Biochemist: A glutamate on a helix, ringed by antibody loops, marks this site on a polysaccharide deacetylase family protein from a Chitinophagaceae bacterium.

The target is: MKVLCSANTTEKLIAISFDDGPVQQYTPQVLEVLKEQKVPAAFFCIGKRIVENESLFRQVHEQGHIIGNHSFSHKPLFDLLPAGQMMHDVRMTDAAIKESIGLQPKLFRPPYGITTPAMKKTMIKGGYTAIGWSIRSFDTMAKDEKKLLNKLIRLLRPGAIILLHDTQKITLSILPRFIQAARNEGYEFERLDKLLNVKGYA

The starting Fv is: VH: EVKLLESGPGLVAPSESLSITCTISGFSITYSHISWIRQPPGKGLEWLGVIWSDGSTNFNSLFKSRLSITRDNSKSQVFLEMDSLQTDDTAMYYCAKLFAGFIFSYWGQGTSVTVSS VL: EIVMTQSPKFMSTSIGDRVNITCKATQNVGNYVTWYQQKPGQSPQALIFLASDRGTGVPARFTGSGSGTDFTLTINNVKSEDLADYFCLQLYSLPFTFGSGTKLEIK

This is the structural model for those sequences.
Amino acid sequence: MKVLCSANTTEKLIAISFDDGPVQQYTPQVLEVLKEQKVPAAFFCIGKRIVENESLFRQVHEQGHIIGNHSFSHKPLFDLLPAGQMMHDVRMTDAAIKESIGLQPKLFRPPYGITTPAMKKTMIKGGYTAIGWSIRSFDTMAKDEKKLLNKLIRLLRPGAIILLHDTQKITLSILPRFIQAARNEGYEFERLDKLLNVKGYA
Amino acid sequence: EVKLLESGPGLVAPSESLSITCTISGFSITYSHISWIRQPPGKGLEWLGVIWSDGSTNFNSLFKSRLSITRDNSKSQVFLEMDSLQTDDTAMYYCAKLFAGFIFSYWGQGTSVTVSS
Amino acid sequence: EIVMTQSPKFMSTSIGDRVNITCKATQNVGNYVTWYQQKPGQSPQALIFLASDRGTGVPARFTGSGSGTDFTLTINNVKSEDLADYFCLQLYSLPFTFGSGTKLEIK
């Protein structure tokens, strides 16, 4: 199974992406930063969190960001599910997205970044584009803002896909500085589907 | 800001027909599923039927010969019609959004219908 | 048709108590059970979906458990605002069917 982890480009264009949302605690403020800085982003949302936060989820879409599927349950050992159960879980999130914003997502990022034969079957059968990353922030484990920020800037490359989590306070805290520093290095942000030249919705 | 609001006749004579309108704002009925549910006085809830996002319908078999559910997408309205009312059709009638196939996430306030001569 | 048998029908409790309400399905419904709260004079509001996930704004003292045929709603540290009727619902297959309800009263 081919997982798209970066764009094939020499231009200083990058995509910022957020996994595991939406959450009331941080996602609204992440959206505010993105709006103020005029940065389009990708959000790979967990289906049960869409159900819990439908109004906030619609705001993510209405503000011009691309929505991807990040499973419904995001439960431990998701990657070991039989293909039928995995397809059912993924389709539950598709339903939540479609019934909230009227669009059928085509972008999927696997929970925990793990792919298996069942995952390959599910992605092929469902017609999904599997999305990885080229820059893994580890923001879920980070404690030092300056260290996290410096790591992200150092790793920037043309066509990079950056994995962050809008569930993390540290991510919200560094986000304005990261955007400014990336632009000072000559990078600009592009929505993931445009950067990869893929269809984001059916 | 999501709102469902039922409006109906209040009082209906036996053997007559019922028509209730659900007016919806804050989401689109063109990609949503809307169910009708009723609650007789002092009793539990009864699911009546659903109109799916594609406009197709399903009804509870106990009522299906008497029920019709339709919609007007331009007015964001869903309609329940029920024929041949009897006194045991007296109930509070609700419309509700069926979200993702596993939750009635938003309910209207309900409208009371009394069937009496 | 799947019958949802809910118990108890009536419960009187004190503030601070723990309450369990059960719902039993006549066939396996997986985890497609929701729990609703209906306060006097109000429409139902979702508490729990998919057997155990809390709805929007639902306090943590409400928890759901179970799968298959046996389901439980637990209210920890009951508060005066918890006076309501409680219903389970299966959304596994048509027709969708509600439990008969549990009236919770506060002493």

Structural biologist: Every structure and binding effect here is inferred by computation, not observed. Numbering is sequential along each chain; antibody residues carry VH or VL, and the rest are the target's.

Biochemist: What does the first step, VH p.Phe99Leu, do?

Structural biologist: This CDR-H3 ring nestles among Ile50, Val51, Glu54, Ala96 and Glu99. Predicted affinity decreases sharply. No reliable pose emerges, but leucine may be too small to span those residues.

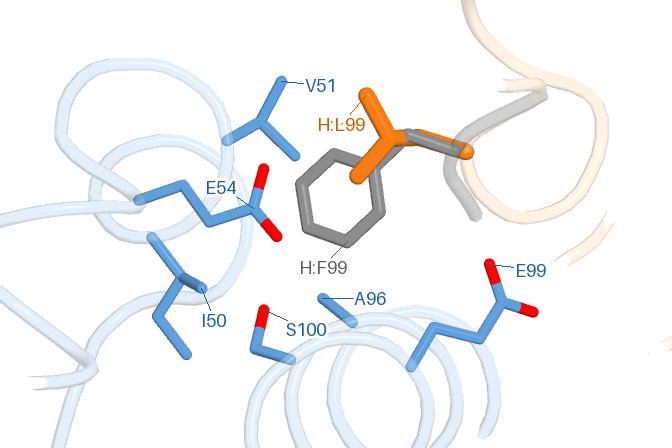
VH p.Phe99Leu on the earlier pose near Val51, Ala96 and Glu99, with the old side chain gray, the new orange and target residues blue. The close-ups each come from a single predicted structure, whose polar contacts are dashed; the text follows the consensus of the predictions, so the two can differ.

Biochemist: And VL p.Tyr32Asn/p.Leu50Trp?

Structural biologist: The tyrosine hydrogen-bonds to His88; the leucine rests against Phe72 and Met92. The pair is expected to reduce affinity greatly. Without a trustworthy pose, neither a lost bond nor tryptophan's bulk can be singled out.

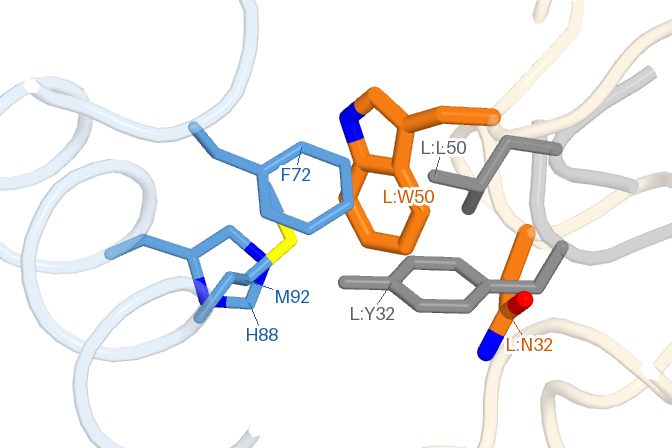
VL p.Tyr32Asn/p.Leu50Trp beside Phe72, His88 and Met92.

Biochemist: What about VH p.Ser105Leu?

Structural biologist: This CDR-H3 serine only grazes Glu54. Predicted affinity increases greatly, making this variant the incumbent, the design to beat. Leucine packs against Glu54, probably covering its aliphatic stem better. Glu54 also gains a hydrogen bond from VH Tyr106, while VH Lys97 trades its Glu54 salt bridge for a bond to Glu99's backbone.

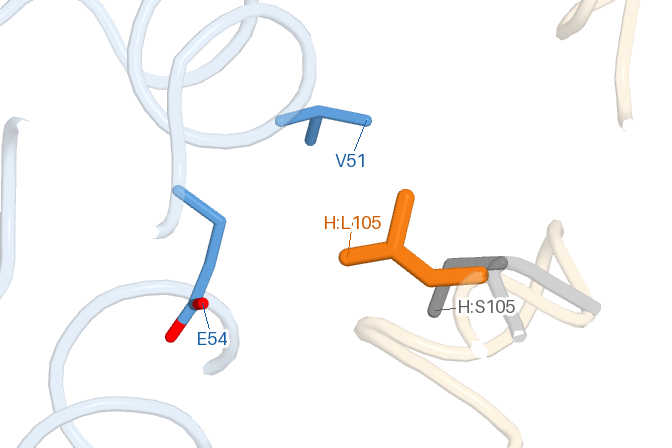
VH p.Ser105Leu beside Val51 and Glu54.

Biochemist: On that background, VH p.Tyr31His?

Structural biologist: The CDR-H1 tyrosine lies across Glu99, Ser100, Ile101 and Gly102, where a helix ends. Predicted affinity decreases steeply. The variant cannot be placed reliably; perhaps the smaller ring covers too little.

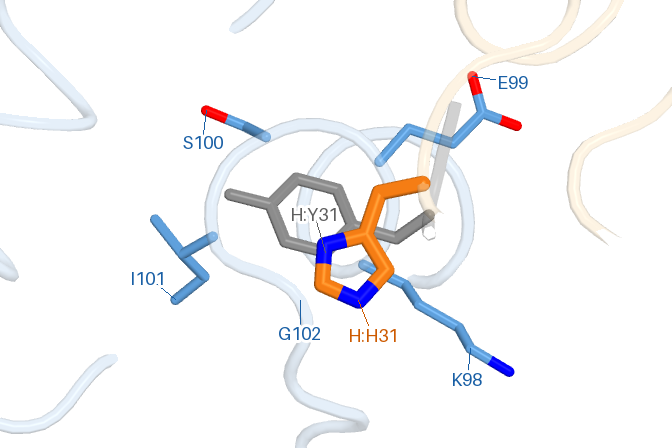
VH p.Tyr31His beside Lys98 through Gly102.

Biochemist: How does VL p.Gly55Leu fare?

Structural biologist: This CDR-L2 glycine has no lasting target contact. The mutation is expected to enhance affinity and is kept. Leucine brushes Val51 and Glu52, and VL Thr56 gains a hydrogen bond to Asn53, so the benefit may come from settling the loop.

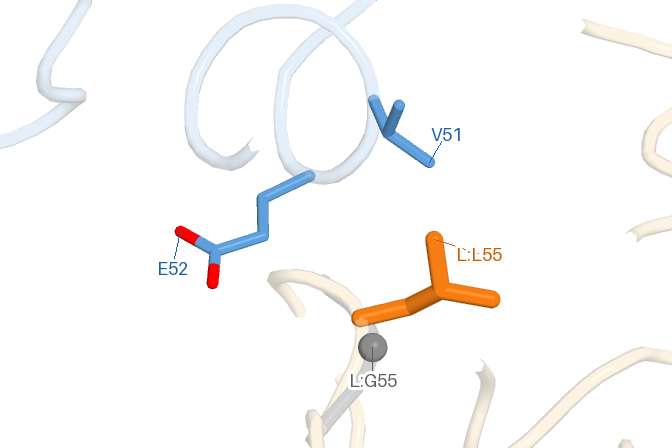
VL p.Gly55Leu beside Val51 and Glu52.

Biochemist: And VH p.Phe99Ile?

Structural biologist: In the incumbent, the ring touches Val51, Glu54, Ala96, Glu99 and Ser100. A large decrease in affinity is predicted. The pose shifts and isoleucine retains only Val51. As with leucine, a branched side chain seems unable to replace the broad ring.

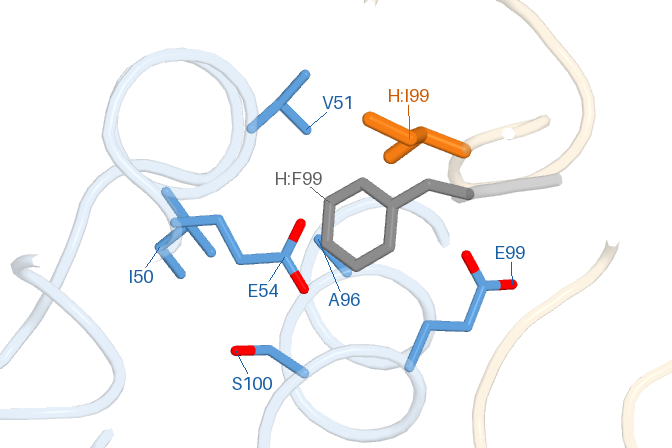
VH p.Phe99Ile amid Val51, Glu54, Ala96 and Glu99.

Biochemist: What happens with VL p.Asp53Glu?

Structural biologist: The CDR-L2 aspartate lies against Lys48 and forms a salt bridge with it. Predicted affinity decreases. The longer glutamate pairs with Lys75 instead, suggesting that reach matters as well as charge.

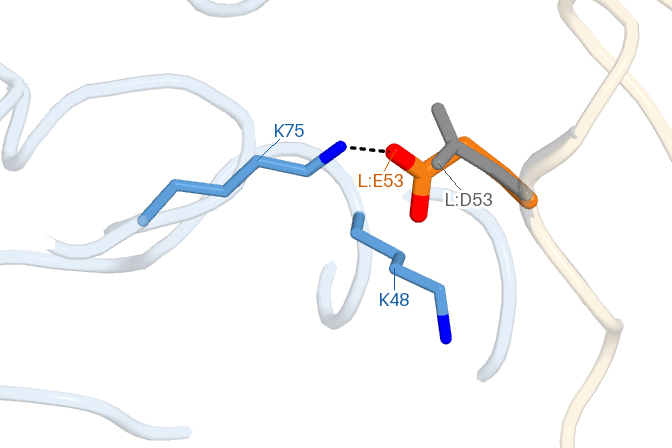
VL p.Asp53Glu near Lys48 and Lys75, with the old binder laid onto the new pose.

Biochemist: And VH p.Tyr31Asn?

Structural biologist: Tyrosine still covers Glu99 through Gly102. This mutation is expected to reduce affinity severely. Asparagine merely skims Lys98, Glu99 and Gly102, apparently lacking the surface to cover the helix end.

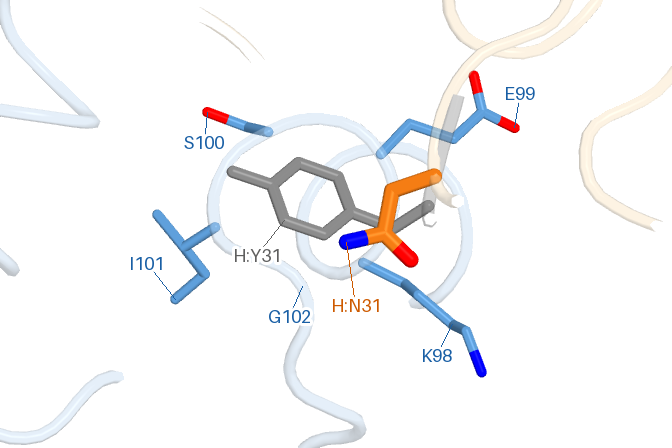
VH p.Tyr31Asn beside Lys98 through Gly102.

Biochemist: What of VL p.Leu55Phe/p.Thr56His?

Structural biologist: Leucine lightly touches Val51 and Glu52; threonine contacts Gln24 and hydrogen-bonds to Asn53 and Glu52's backbone. Predicted affinity decreases. Both new rings meet Glu52 and histidine keeps Gln24, but those hydrogen bonds disappear and VL Phe49 loses Glu52. The added packing probably fails to repay those losses.

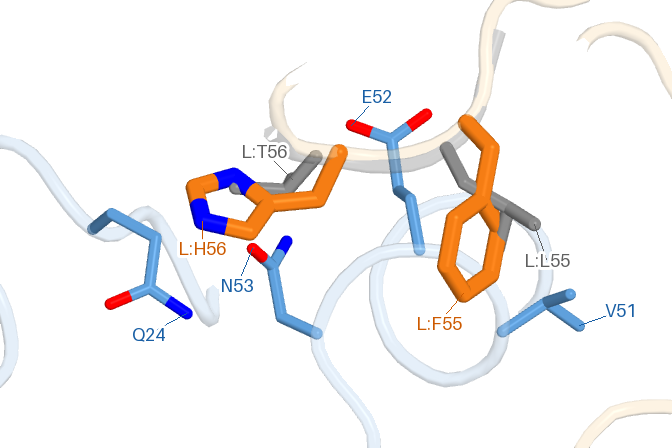
VL p.Leu55Phe/p.Thr56His beside Gln24, Glu52 and Asn53.

Biochemist: How about VH p.Phe102Tyr?

Structural biologist: This CDR-H3 ring sits on Val51, Phe72 and Met92. The added hydroxyl is expected to reduce affinity. Tyrosine keeps those partners, though VH Ala100 loses Ala96. A polar group may be costly on this hydrophobic patch.

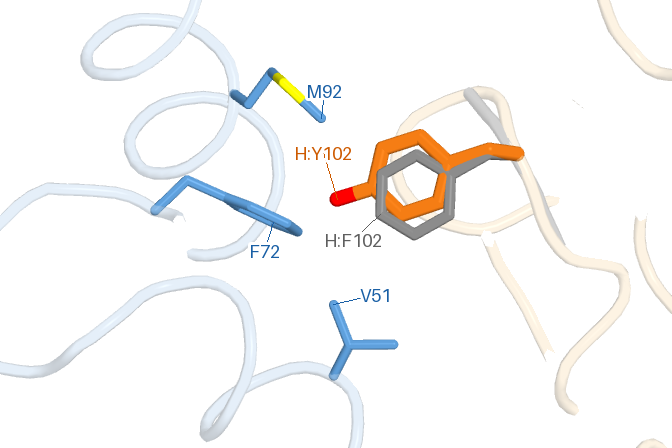
VH p.Phe102Tyr beside Val51, Phe72 and Met92.

Biochemist: And VH p.Tyr31His again, now alongside VL Leu55?

Structural biologist: Tyrosine spans Glu99 through Gly102 as before. Again, predicted affinity decreases sharply. Histidine reaches only Gly102, supporting the idea that coverage matters here.

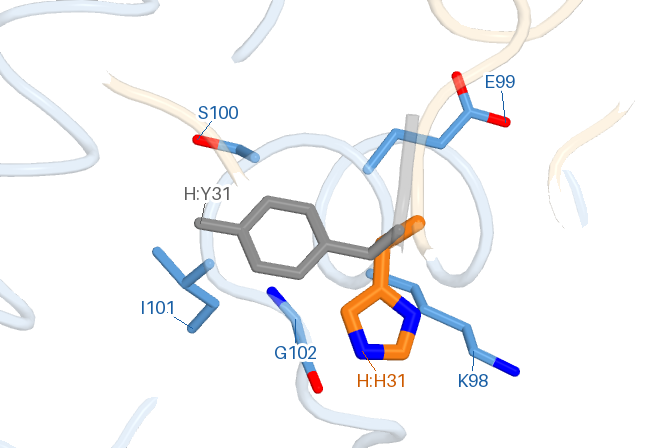
VH p.Tyr31His near Glu99, Ser100, Ile101 and Gly102.

Biochemist: What does VL p.Phe49Ile/p.Leu55Tyr do?

Structural biologist: The framework phenylalanine presses on Val51 and Glu52, which the leucine brushes. Together the mutations decrease predicted affinity. Tyrosine meets Glu52, but isoleucine makes no stable contact, and the VL Asp53 salt bridge and VL Thr56 hydrogen bonds vanish. Either mutation could be unsettling CDR-L2.

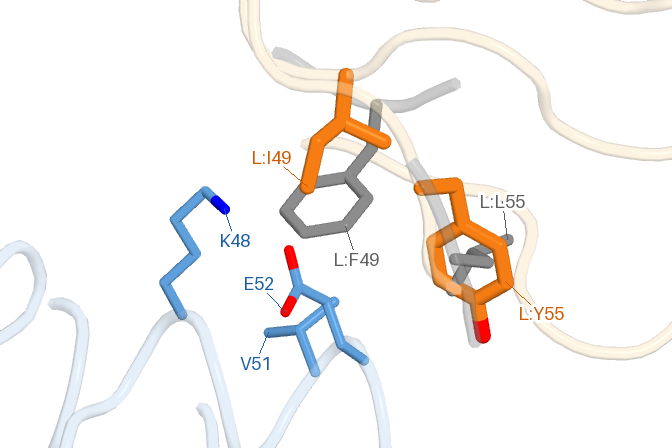
VL p.Phe49Ile/p.Leu55Tyr beside Lys48, Val51 and Glu52.

Biochemist: And VH p.Gly101Arg?

Structural biologist: This CDR-H3 glycine just reaches Glu99. Predicted affinity is essentially unchanged, so the incumbent stays. Arginine finds no steady partner. In a shifted pose, VH Tyr31 leaves Glu99 through Ile101 for Arg58, and VH Lys97 regains its Glu54 salt bridge; gains and losses may cancel.

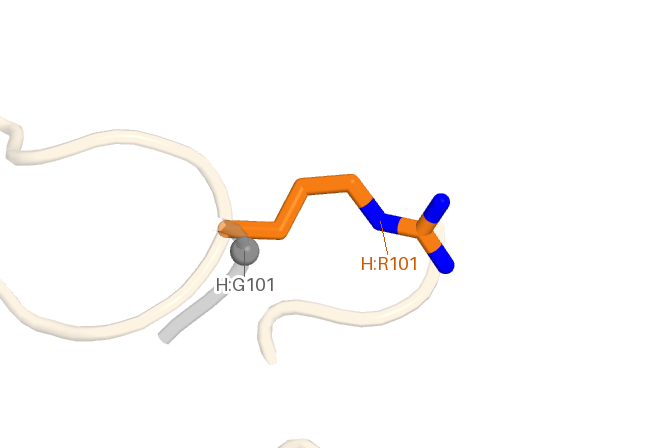
VH p.Gly101Arg, with no target residue close enough to draw.

Biochemist: What about VH p.Ser32Asp/VL p.Thr56Ser?

Structural biologist: The CDR-H1 serine grazes Glu99, while the threonine engages Gln24, Glu52 and Asn53. This step is expected to reduce affinity greatly. Aspartate forms a salt bridge with Arg58 but approaches the negative Glu54, and the new serine bonds only to Glu52. The pose shifts, stripping VH Tyr31 of most of its packing. Repulsion and lost contacts could both contribute.

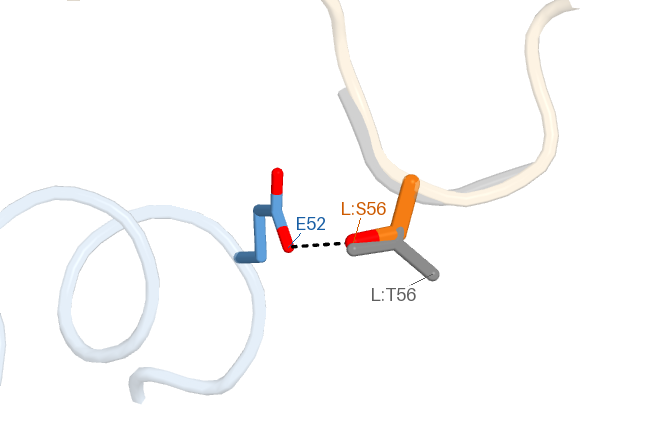
VL p.Thr56Ser near Glu52, with the old binder laid onto the new pose.

Biochemist: And VH p.Gly26Thr/p.Phe102Leu?

Structural biologist: The CDR-H1 glycine scarcely meets Arg58; the phenylalanine covers Val51, Phe72 and Met92. Predicted affinity increases, and both mutations join the incumbent. Threonine packs against Arg58, and neighboring VH Phe27 gains Glu54 and Arg58, although VH Lys3 brings a like charge near that arginine. Leucine keeps Phe72 and Met92 without adding polarity. Closer CDR-H1 packing may explain the gain, but neither mutation is tested alone.

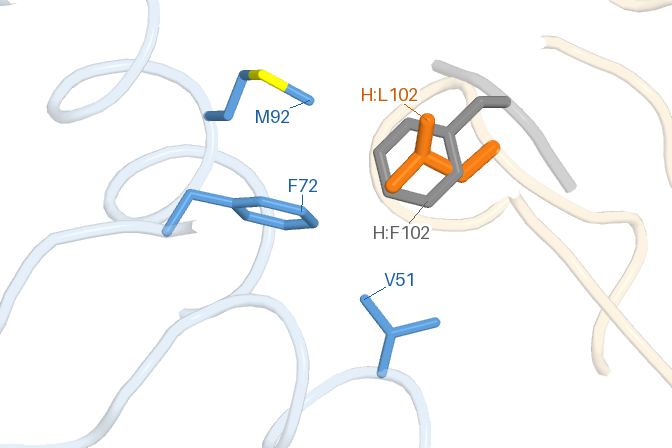
VH p.Phe102Leu beside Val51, Phe72 and Met92.

Biochemist: How does VH p.Lys97Tyr fare?

Structural biologist: This CDR-H3 lysine hydrogen-bonds to Glu99's backbone. Predicted affinity decreases. Tyrosine preserves that bond, but VH Thr26 loses Arg58 and VH Phe27 loses Glu54. The ring may displace CDR-H1, or this acidic surface may prefer a positive charge.

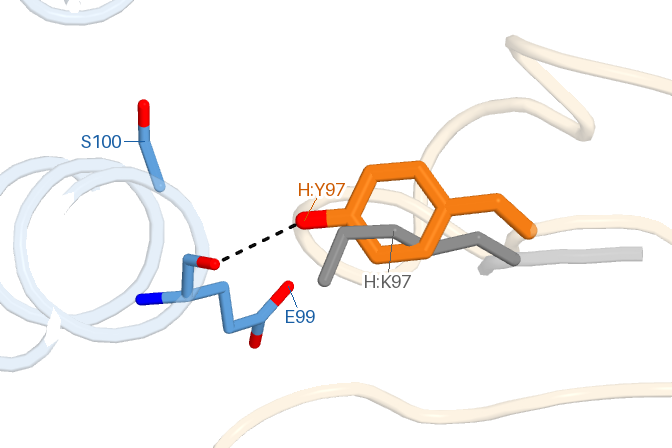
VH p.Lys97Tyr beside Glu99 and Ser100.

Biochemist: Which design ranks highest overall?

Structural biologist: The one carrying VH p.Gly26Thr/p.Phe102Leu/p.Ser105Leu and VL p.Gly55Leu, with predicted affinity far above the start.

Its sequence is: VH: EVKLLESGPGLVAPSESLSITCTISTFSITYSHISWIRQPPGKGLEWLGVIWSDGSTNFNSLFKSRLSITRDNSKSQVFLEMDSLQTDDTAMYYCAKLFAGLIFLYWGQGTSVTVSS VL: EIVMTQSPKFMSTSIGDRVNITCKATQNVGNYVTWYQQKPGQSPQALIFLASDRLTGVPARFTGSGSGTDFTLTINNVKSEDLADYFCLQLYSLPFTFGSGTKLEIK

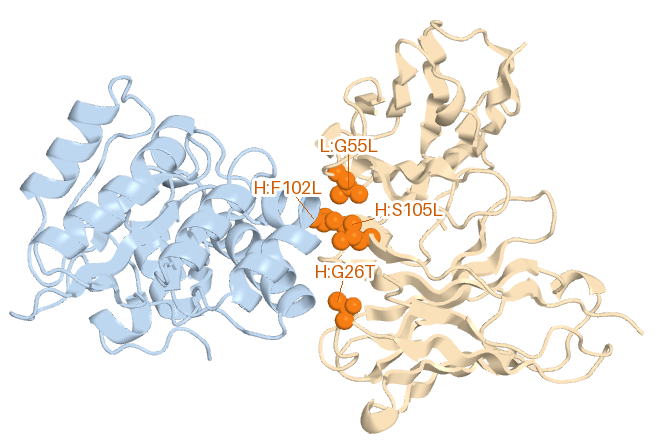
The whole final complex, target pale blue and binder pale orange, with side chains that differ from the start as orange spheres.

Biochemist: So what does this target want from a binder?

Structural biologist: The predictions favor large aromatic rings at two anchors: VH Phe99 between the helices bearing Val51 and Ala96, and VH Tyr31 over the helix end. They favor leucine over very small residues at VH 105 and VL 55, and a nonpolar side chain at VH 102 against Phe72 and Met92. CDR-H1 packing against Arg58 also appears helpful.

Among polar contacts, the favored design surrounds Glu99 with hydrogen bonds from VH His33, VH Lys97 and the VH Ala100 backbone, pairs VL Asp53 with Lys48, and bonds VL Thr56 to Glu52 and Asn53. The predictions argue against shrinking either anchor, lengthening VL Asp53, or placing tyrosine at VH 97 or VH 102. More tentatively, since these mutations come in pairs, they disfavor aromatics at VL 50 or VL 55 and an acid at VH 32, near Glu54.